# Side-chain substitutions in a minibinder against an anti-sigma factor antagonist

The target was an anti-sigma factor antagonist from Sphingomonadales.

Target sequence: MTASGPDDDIALIDVDVDRLDAAAAPALKARLQARLDGSARKILLNLERVSFMDSTGLGVLVSLIKMLGKDGAIAVTGVQPPVRRLFELTRLDTVFRMASGIEEGKAALRG

Starting binder sequence: SGEIKRILDRLVILTRQYLEAEKAGDHGRARRLDAEQARLNHEFVRLFIADPDTEGDTLFADYVEKVMAL

Folding the sequences together gives this model.
């Protein structure tokens, strides 16, 4: 039992809610923590289902920056226009690696 | 985390000014404001990673709400 594929340290997390808000945030945070306890340090968030995000939801994503620390990396994909505006207004588009799809996101995290 | 709050408060001001510059068609000013926002956001992330408690999380949530209200 040795090498896995090049994606073995990348955790793909499908955020399977339409609204990432106070109701959904605790469950997402718990999933993120569980993946980090499992040694993942590169996170690809698939937001394709998410049509709305508020400050609570965004706060969970930002807390991931702190959980990962200097050695981690975060990419996001599937960002719908209303959510993209939130990333742009808060300038988190400069912090999270924005990708057009899952394979681009994985490639960005390998680098 | 008084430094985190100072940076985030500054970022709200810069975001308002950026939106005003874009609305006015003042693309030179908008580009300069965008550059300063990026610099401060980089500094915020650096301090946020180093912040040992959850106060930074609360401050960021407040910042997002203020920005969304602009």
């Amino acid at each position: 039992m040795t090498a896995s594929g090049p994606d073995d340290d990348i955790a793909l997390i499908d955020v399977d809610v339409d609204r990432l808000d106070a109701a959904a945030a605790p469950a997402l945070k718990a999933r993120l923590q569980a993946r980090l306890d499992g040694s993942a340090r590169k996170i690809l968030l698939n937001l394709e289902r998410v049509s709305f995000m508020d400050s609570t939801g965004l706060g969970v994503l930002v807390s991931l920056i702190k959980m990962l620390g200097k050695d981690g990396a975060i990419a996001v994909t599937g960002v719908q226009p209303p959510v993209r505006r939130l990333f742009e207004l808060t300038r988190l588009d400069t912090v999270f690696r924005m990708a057009s799809g899952i394979e681009e996101g994985k490639a960005a995290l390998r680098g | 985390s008084g430094e985190i709050k100072r940076i985030l408060d500054r970022l709200v001001i810069l975001t308002r000014q950026y939106l005003e510059a874009e609305k006015a068609g003042d693309h030179g000013r908008a580009r300069r404001l965008d550059a300063e926002q990026a610099r401060l956001n980089h500094e915020f992330v650096r301090l946020f990673i180093a912040d040992p408690d959850t106060e930074g999380d609360t401050l960021f949530a407040d910042y997002v709400e203020k920005v969304m209200a602009l």

All structures and binding effects described here were inferred by computation, and none was measured.

## The binder's third helix

The first trial put aspartate in place of the binder's Phe60, and the predicted effect was strongly negative relative to the template, meaning the best design so far. Phenylalanine had rested against the target's Leu58, Val62 and Leu92, whereas aspartate reached only Val62, and salt bridges to the target's Lys66 disappeared as well. A carboxylate is costly to strip of water, and this hydrocarbon patch probably offered nothing in return.

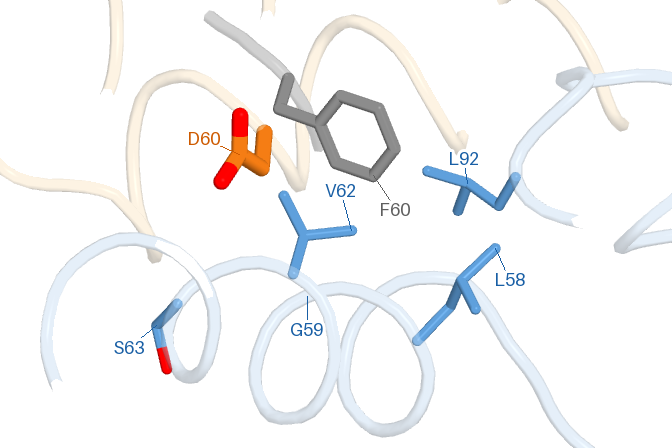
Aspartate (orange) in place of Phe60 (gray), with target residues including Leu58, Val62 and Leu92 in blue. Each close-up shows one of several predicted models, with close polar atoms joined by dashes; the text goes by what most predictions agree on, which may be fewer bonds.

Leucine in place of the binder's Met68 left the prediction essentially unchanged. Both side chains lay against the target's Leu86, suggesting that one medium-sized hydrophobic group could stand in for another. The template kept its methionine.

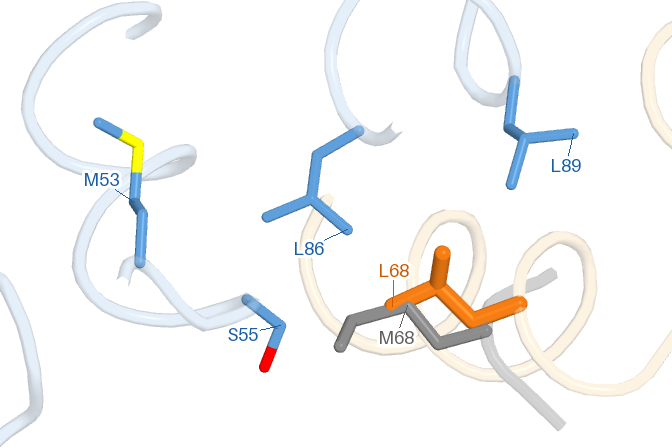
Leucine in place of Met68, near the target's Met53, Ser55, Leu86 and Leu89.

With isoleucine in place of Phe60, the binder came out about level and the template stood. Isoleucine touched the target's Gly59 and Val62 but gave up Leu58 and Leu92. The salt bridges to the target's Lys66 were lost again, while one formed to its Lys29. Aspartate's penalty therefore seemed to owe more to its charge than to the missing ring.

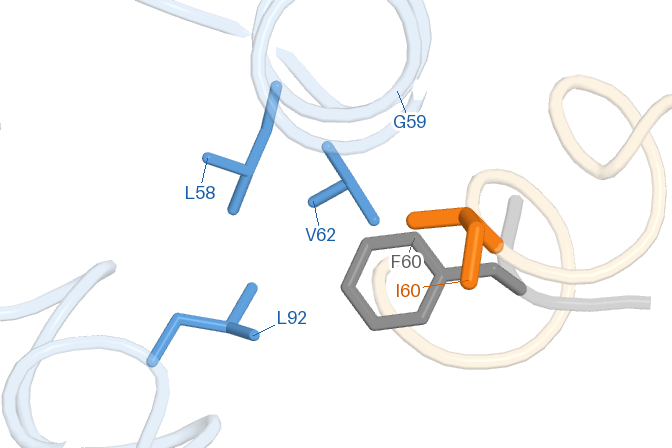
Isoleucine in place of Phe60, beside the target's Leu58, Gly59, Val62 and Leu92.

## The central helix and its neighbours

Leucine in place of Ile49, together with aspartate in place of Tyr63, put the binder far behind in the prediction. In the template, Ile49 had met the target's Ile65 and Gly69, while Tyr63 had leaned on the target's Thr90 and hydrogen-bonded to its backbone. The variant could not be placed reliably on the target, so its contacts were unknown. Exchanging a large aromatic group for a short acid was the more drastic change, but neither substitution was tested alone.

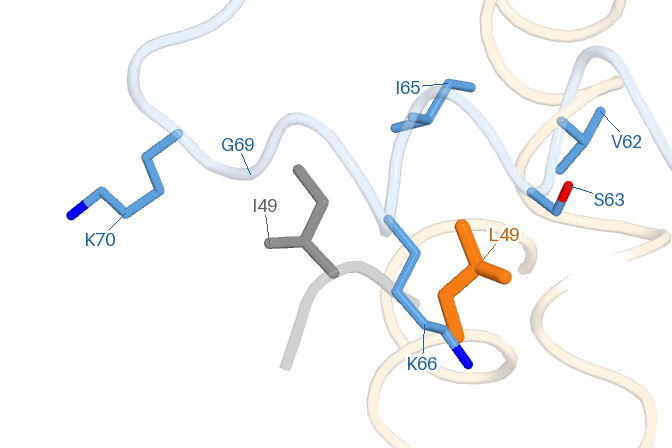
Leucine in place of Ile49, overlaid on the template's pose near the target's Ile65, Lys66 and Gly69.

Glycine in place of Ala38, in the binder's second helix, made no appreciable difference to the prediction and was not retained. Alanine had only grazed the target's Arg91, and glycine made no lasting contact, although the binder's Leu19 now met the target's Leu89. The methyl group apparently contributed little.

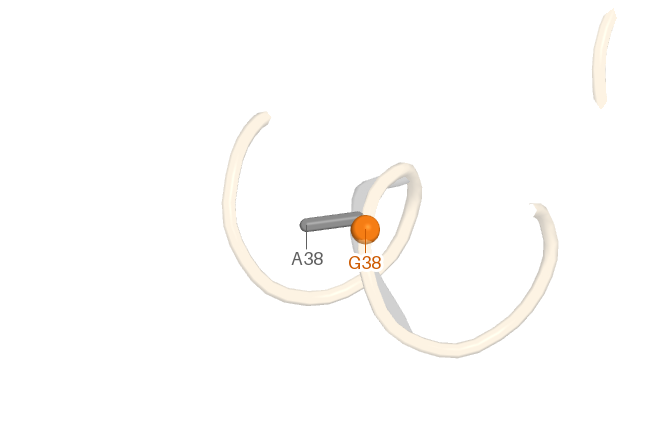
Glycine in place of Ala38, with no target residue near enough to be drawn.

The predicted effect of glutamine in place of the binder's Asp34 was neutral, and aspartate stayed. A salt bridge to the target's Arg91 gave way to simple packing against that residue. New contacts elsewhere, including a salt bridge from the binder's Glu22 to the target's Arg85, may have offset the loss.

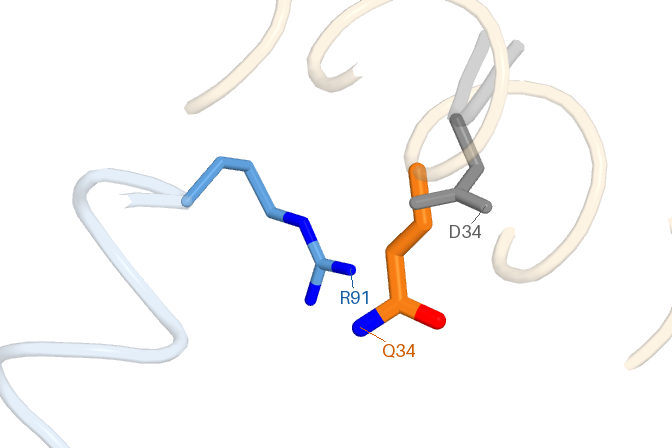
Glutamine in place of Asp34, next to the target's Arg91.

Tyrosine in place of Thr15, in the binder's first helix, had a strongly negative predicted effect. Threonine had just brushed the target's Leu89, and tyrosine lay more fully against it, so the contacts did not explain the result. One possibility was that the site could not comfortably house so large a ring.

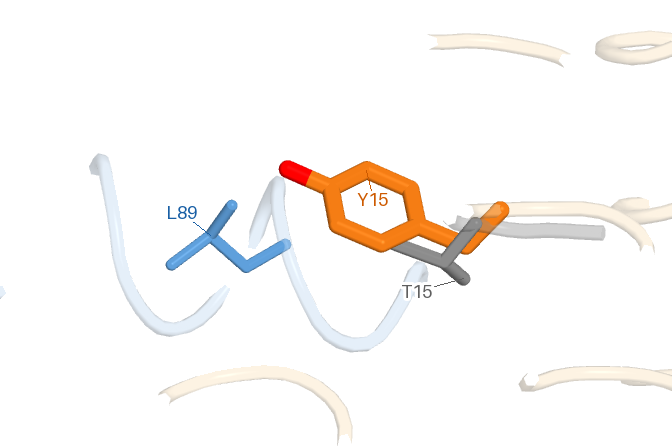
Tyrosine in place of Thr15, beside the target's Leu89.

A trial of valine in place of the binder's Phe48 finished roughly even in the prediction, leaving the template as it was. The smaller side chain still reached the target's Val62 and Lys66, though no longer Ser63. Among other shifts, the binder's His42 gained a hydrogen bond to the backbone of the target's Thr94. An aromatic ring did not appear essential at position 48.

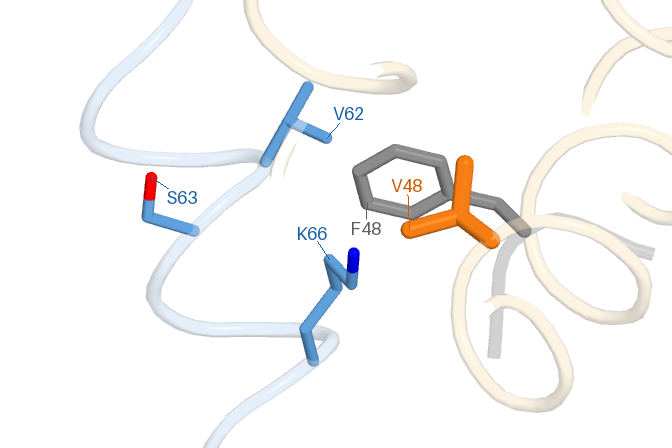
Valine in place of Phe48, with the target's Val62, Ser63 and Lys66.

## Polar and nonpolar contacts along the third helix

Aspartate in place of the binder's Glu65 scarcely moved the prediction and was not adopted. Either acid hydrogen-bonded to the target's Ser55, so this interaction seemed to tolerate a side chain shorter by one methylene group.

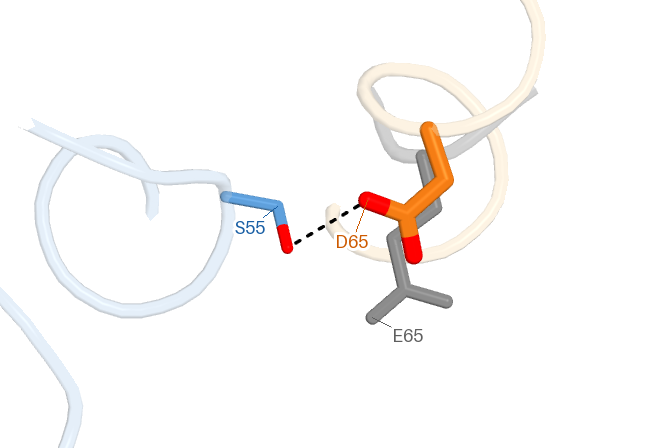
Aspartate in place of Glu65, beside the target's Ser55.

Isoleucine in place of the binder's Met68 also produced a near tie with the template, which remained unchanged. Like methionine and leucine, it sat against the target's Leu86. That contact appeared indifferent to whether, or where, the hydrophobic chain branched.

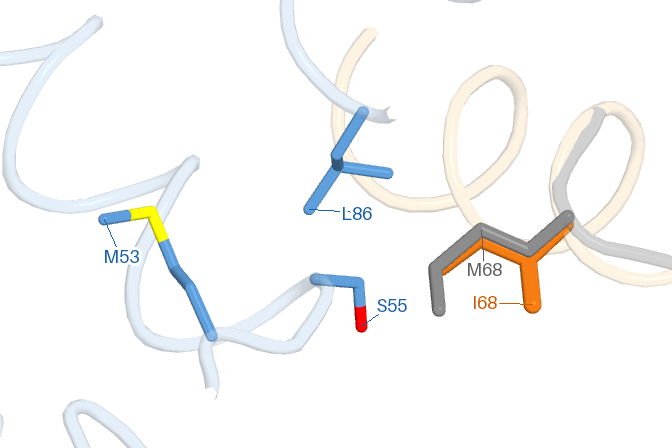
Isoleucine in place of Met68, near the target's Met53, Ser55 and Leu86.

The next trial combined aspartate in place of Phe60 with leucine in place of Tyr63, and the binder came out far behind in the prediction. No trustworthy bound arrangement emerged to compare with the template, where these rings had covered the target's Leu58, Val62, Leu92 and Thr90. Aspartate at position 60 had been very damaging alone and could have accounted for the outcome, leaving the effect of leucine unresolved.

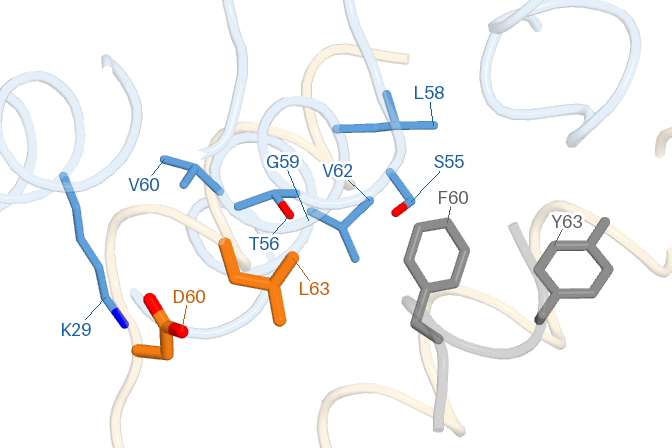
Aspartate in place of Phe60 and leucine in place of Tyr63, overlaid on the template's pose, with target residues including Ser55, Leu58 and Val62.

## The surfaces around the target's Arg91 and Lys66

Threonine in place of the binder's Asn41 had a positive predicted effect, and this variant became the template. Asparagine had lain against the target's Arg91 and hydrogen-bonded to its Thr94. Threonine kept only the packing, and the binder's Val67 lost touch with the target's Leu89, so the contacts offered no evident reason for the gain. A compact, less polar side chain may have been easier to bury.

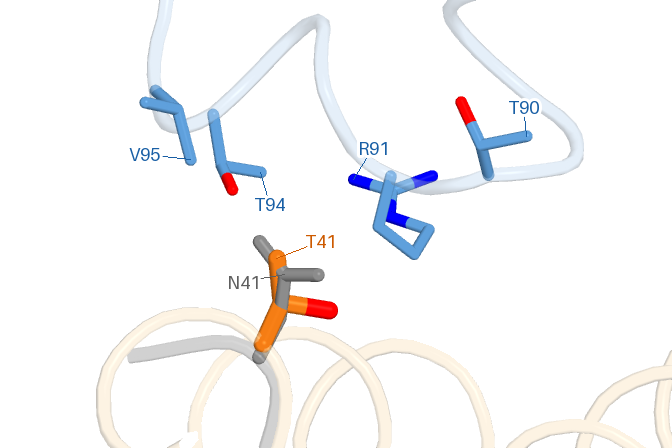
Threonine in place of Asn41, among the target's Thr90, Arg91, Thr94 and Val95.

On that template, tryptophan in place of Ile49 was paired with aspartate in place of Glu65, and the predicted effect was negative. Tryptophan preserved the contacts with the target's Ile65 and Gly69 and extended to Lys70, while aspartate kept the hydrogen bond to the target's Ser55 but lost glutamate's packing there. Because the aspartate had been neutral on the earlier template, suspicion fell on the bulky indole, though this trial did not isolate it.

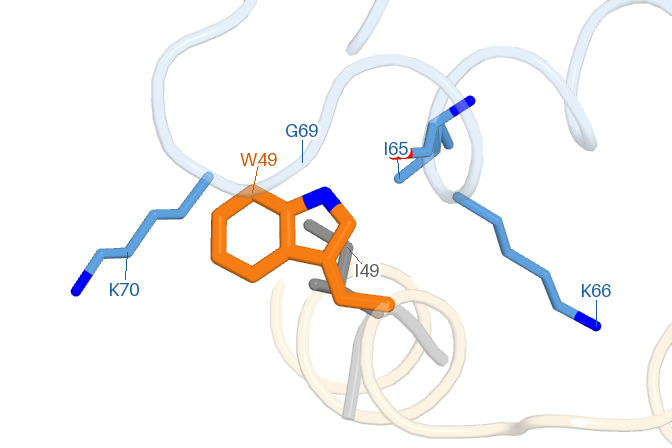
Tryptophan in place of Ile49, near the target's Ile65, Lys66, Gly69 and Lys70.

With aspartate in place of Gln37, the binder fell behind in the prediction. Both residues touched the target's Arg91, but aspartate formed no salt bridge with it despite the opposite charge. The short acid probably paid for sitting at the interface without gaining a well-placed partner.

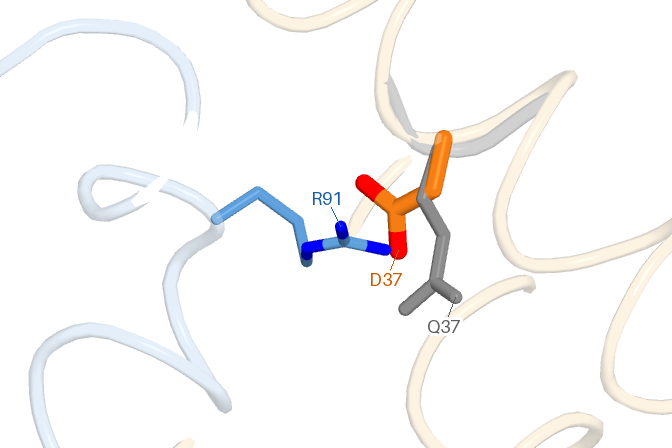
Aspartate in place of Gln37, beside the target's Arg91.

Methionine in place of the binder's Ile49 was neutral in the prediction and was not carried forward. It retained isoleucine's contacts with the target's Ile65 and Gly69 and added Lys70, as tryptophan had. A flexible chain thus seemed acceptable, but the longer reach brought no evident reward.

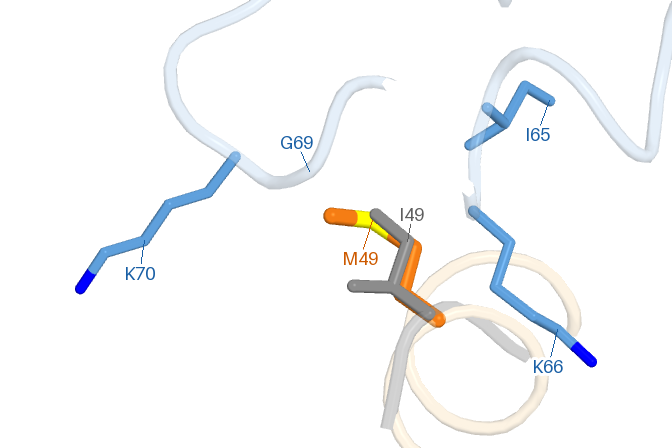
Methionine in place of Ile49, with the target's Ile65, Lys66, Gly69 and Lys70.

Tyrosine in place of the same Ile49 came out behind the template in the prediction. It too met the target's Ile65, Gly69 and Lys70, so those partners could not explain why it fared worse than methionine. Taken with the tryptophan trial, the result suggested that rigid aromatic bulk fitted poorly where this target helix gave way to a loop.

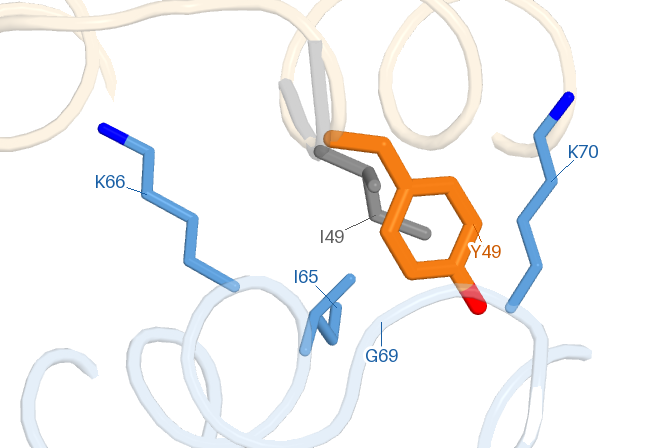
Tyrosine in place of Ile49, beside the target's Ile65, Lys66, Gly69 and Lys70.

Arginine in place of the binder's Gln37 came out ahead in the prediction and joined Thr41 in the template. Like glutamine, it lay against the target's Arg91, but it also hydrogen-bonded to the backbone of the target's Glu88 and Leu89. The binder's Thr41 took over from Tyr63 in bonding to the backbone of the target's Thr90, and the binder's His42 bonded to the target's Thr94. These gains presumably outweighed the repulsion between neighbouring arginines. Backbone carbonyl groups can accept hydrogen bonds from a long donor such as arginine but offer nothing to a carboxylate, which also fitted the aspartate result.

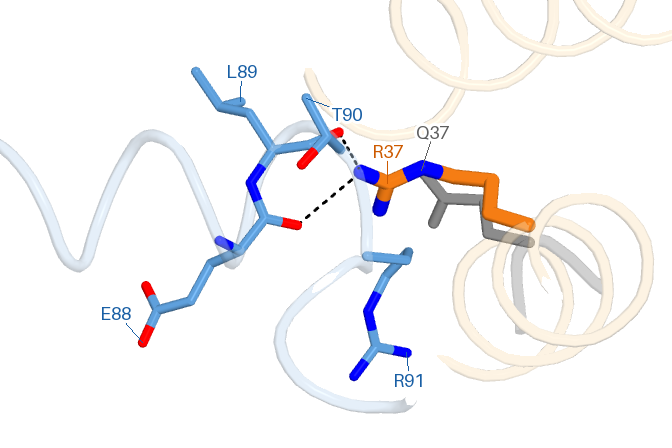
Arginine in place of Gln37, with the target's Glu88, Leu89, Thr90 and Arg91.

Tyrosine in place of Phe48 and valine in place of Ala61 were introduced into the binder together; the predicted effect was positive, and both were kept. Tyrosine covered the target's Val62, Ser63 and Lys66 just as phenylalanine had, while valine settled against the target's Ser55, which alanine had hardly reached. The gain came despite the loss of salt bridges from the binder's Asp51 and Asp57 to the target's Lys66. Fuller packing by valine or a more polar ring edge on tyrosine could have helped, but the credit could not be divided.

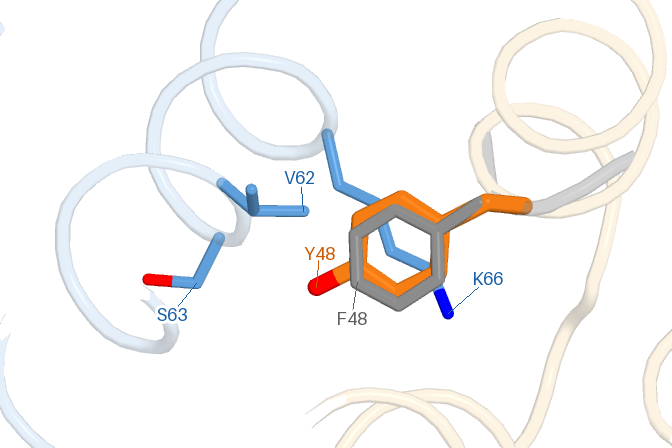
Tyrosine in place of Phe48, against the target's Val62, Ser63 and Lys66.

## The interface as a whole

The best design overall carried Arg37, Thr41, Tyr48 and Val61, and it came out far ahead of the starting binder in the prediction, with a confidently modelled interface.

Final binder sequence: SGEIKRILDRLVILTRQYLEAEKAGDHGRARRLDAERARLTHEFVRLYIADPDTEGDTLFVDYVEKVMAL

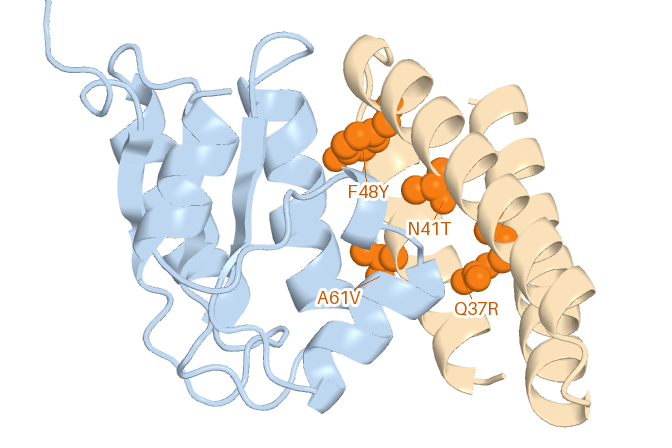
The whole final complex, with the target in pale blue, the binder in pale orange and the side chains that differ from the start as orange spheres.

The predictions favored a binder that covered the target's exposed hydrocarbon with nonpolar side chains. Binder position 60 accepted phenylalanine or isoleucine against the target's Val62, position 68 took methionine, leucine or isoleucine against its Leu86, and position 49 suited isoleucine or methionine beside its Ile65. Binder position 48 tolerated valine as well as phenylalanine, and tyrosine there was favored in combination with valine at 61.

Around the target's Arg91, the predictions favored a compact threonine at binder position 41 and, at 37, an arginine long enough to donate hydrogen bonds to the target's backbone. Either acid served at binder position 65, and individual salt bridges seemed dispensable. The predictions disfavored aspartate at binder positions 37 and 60 and a large aromatic group at 15 or 49. They also gave reason for caution in replacing the binder's Tyr63, although that residue was only ever changed alongside another.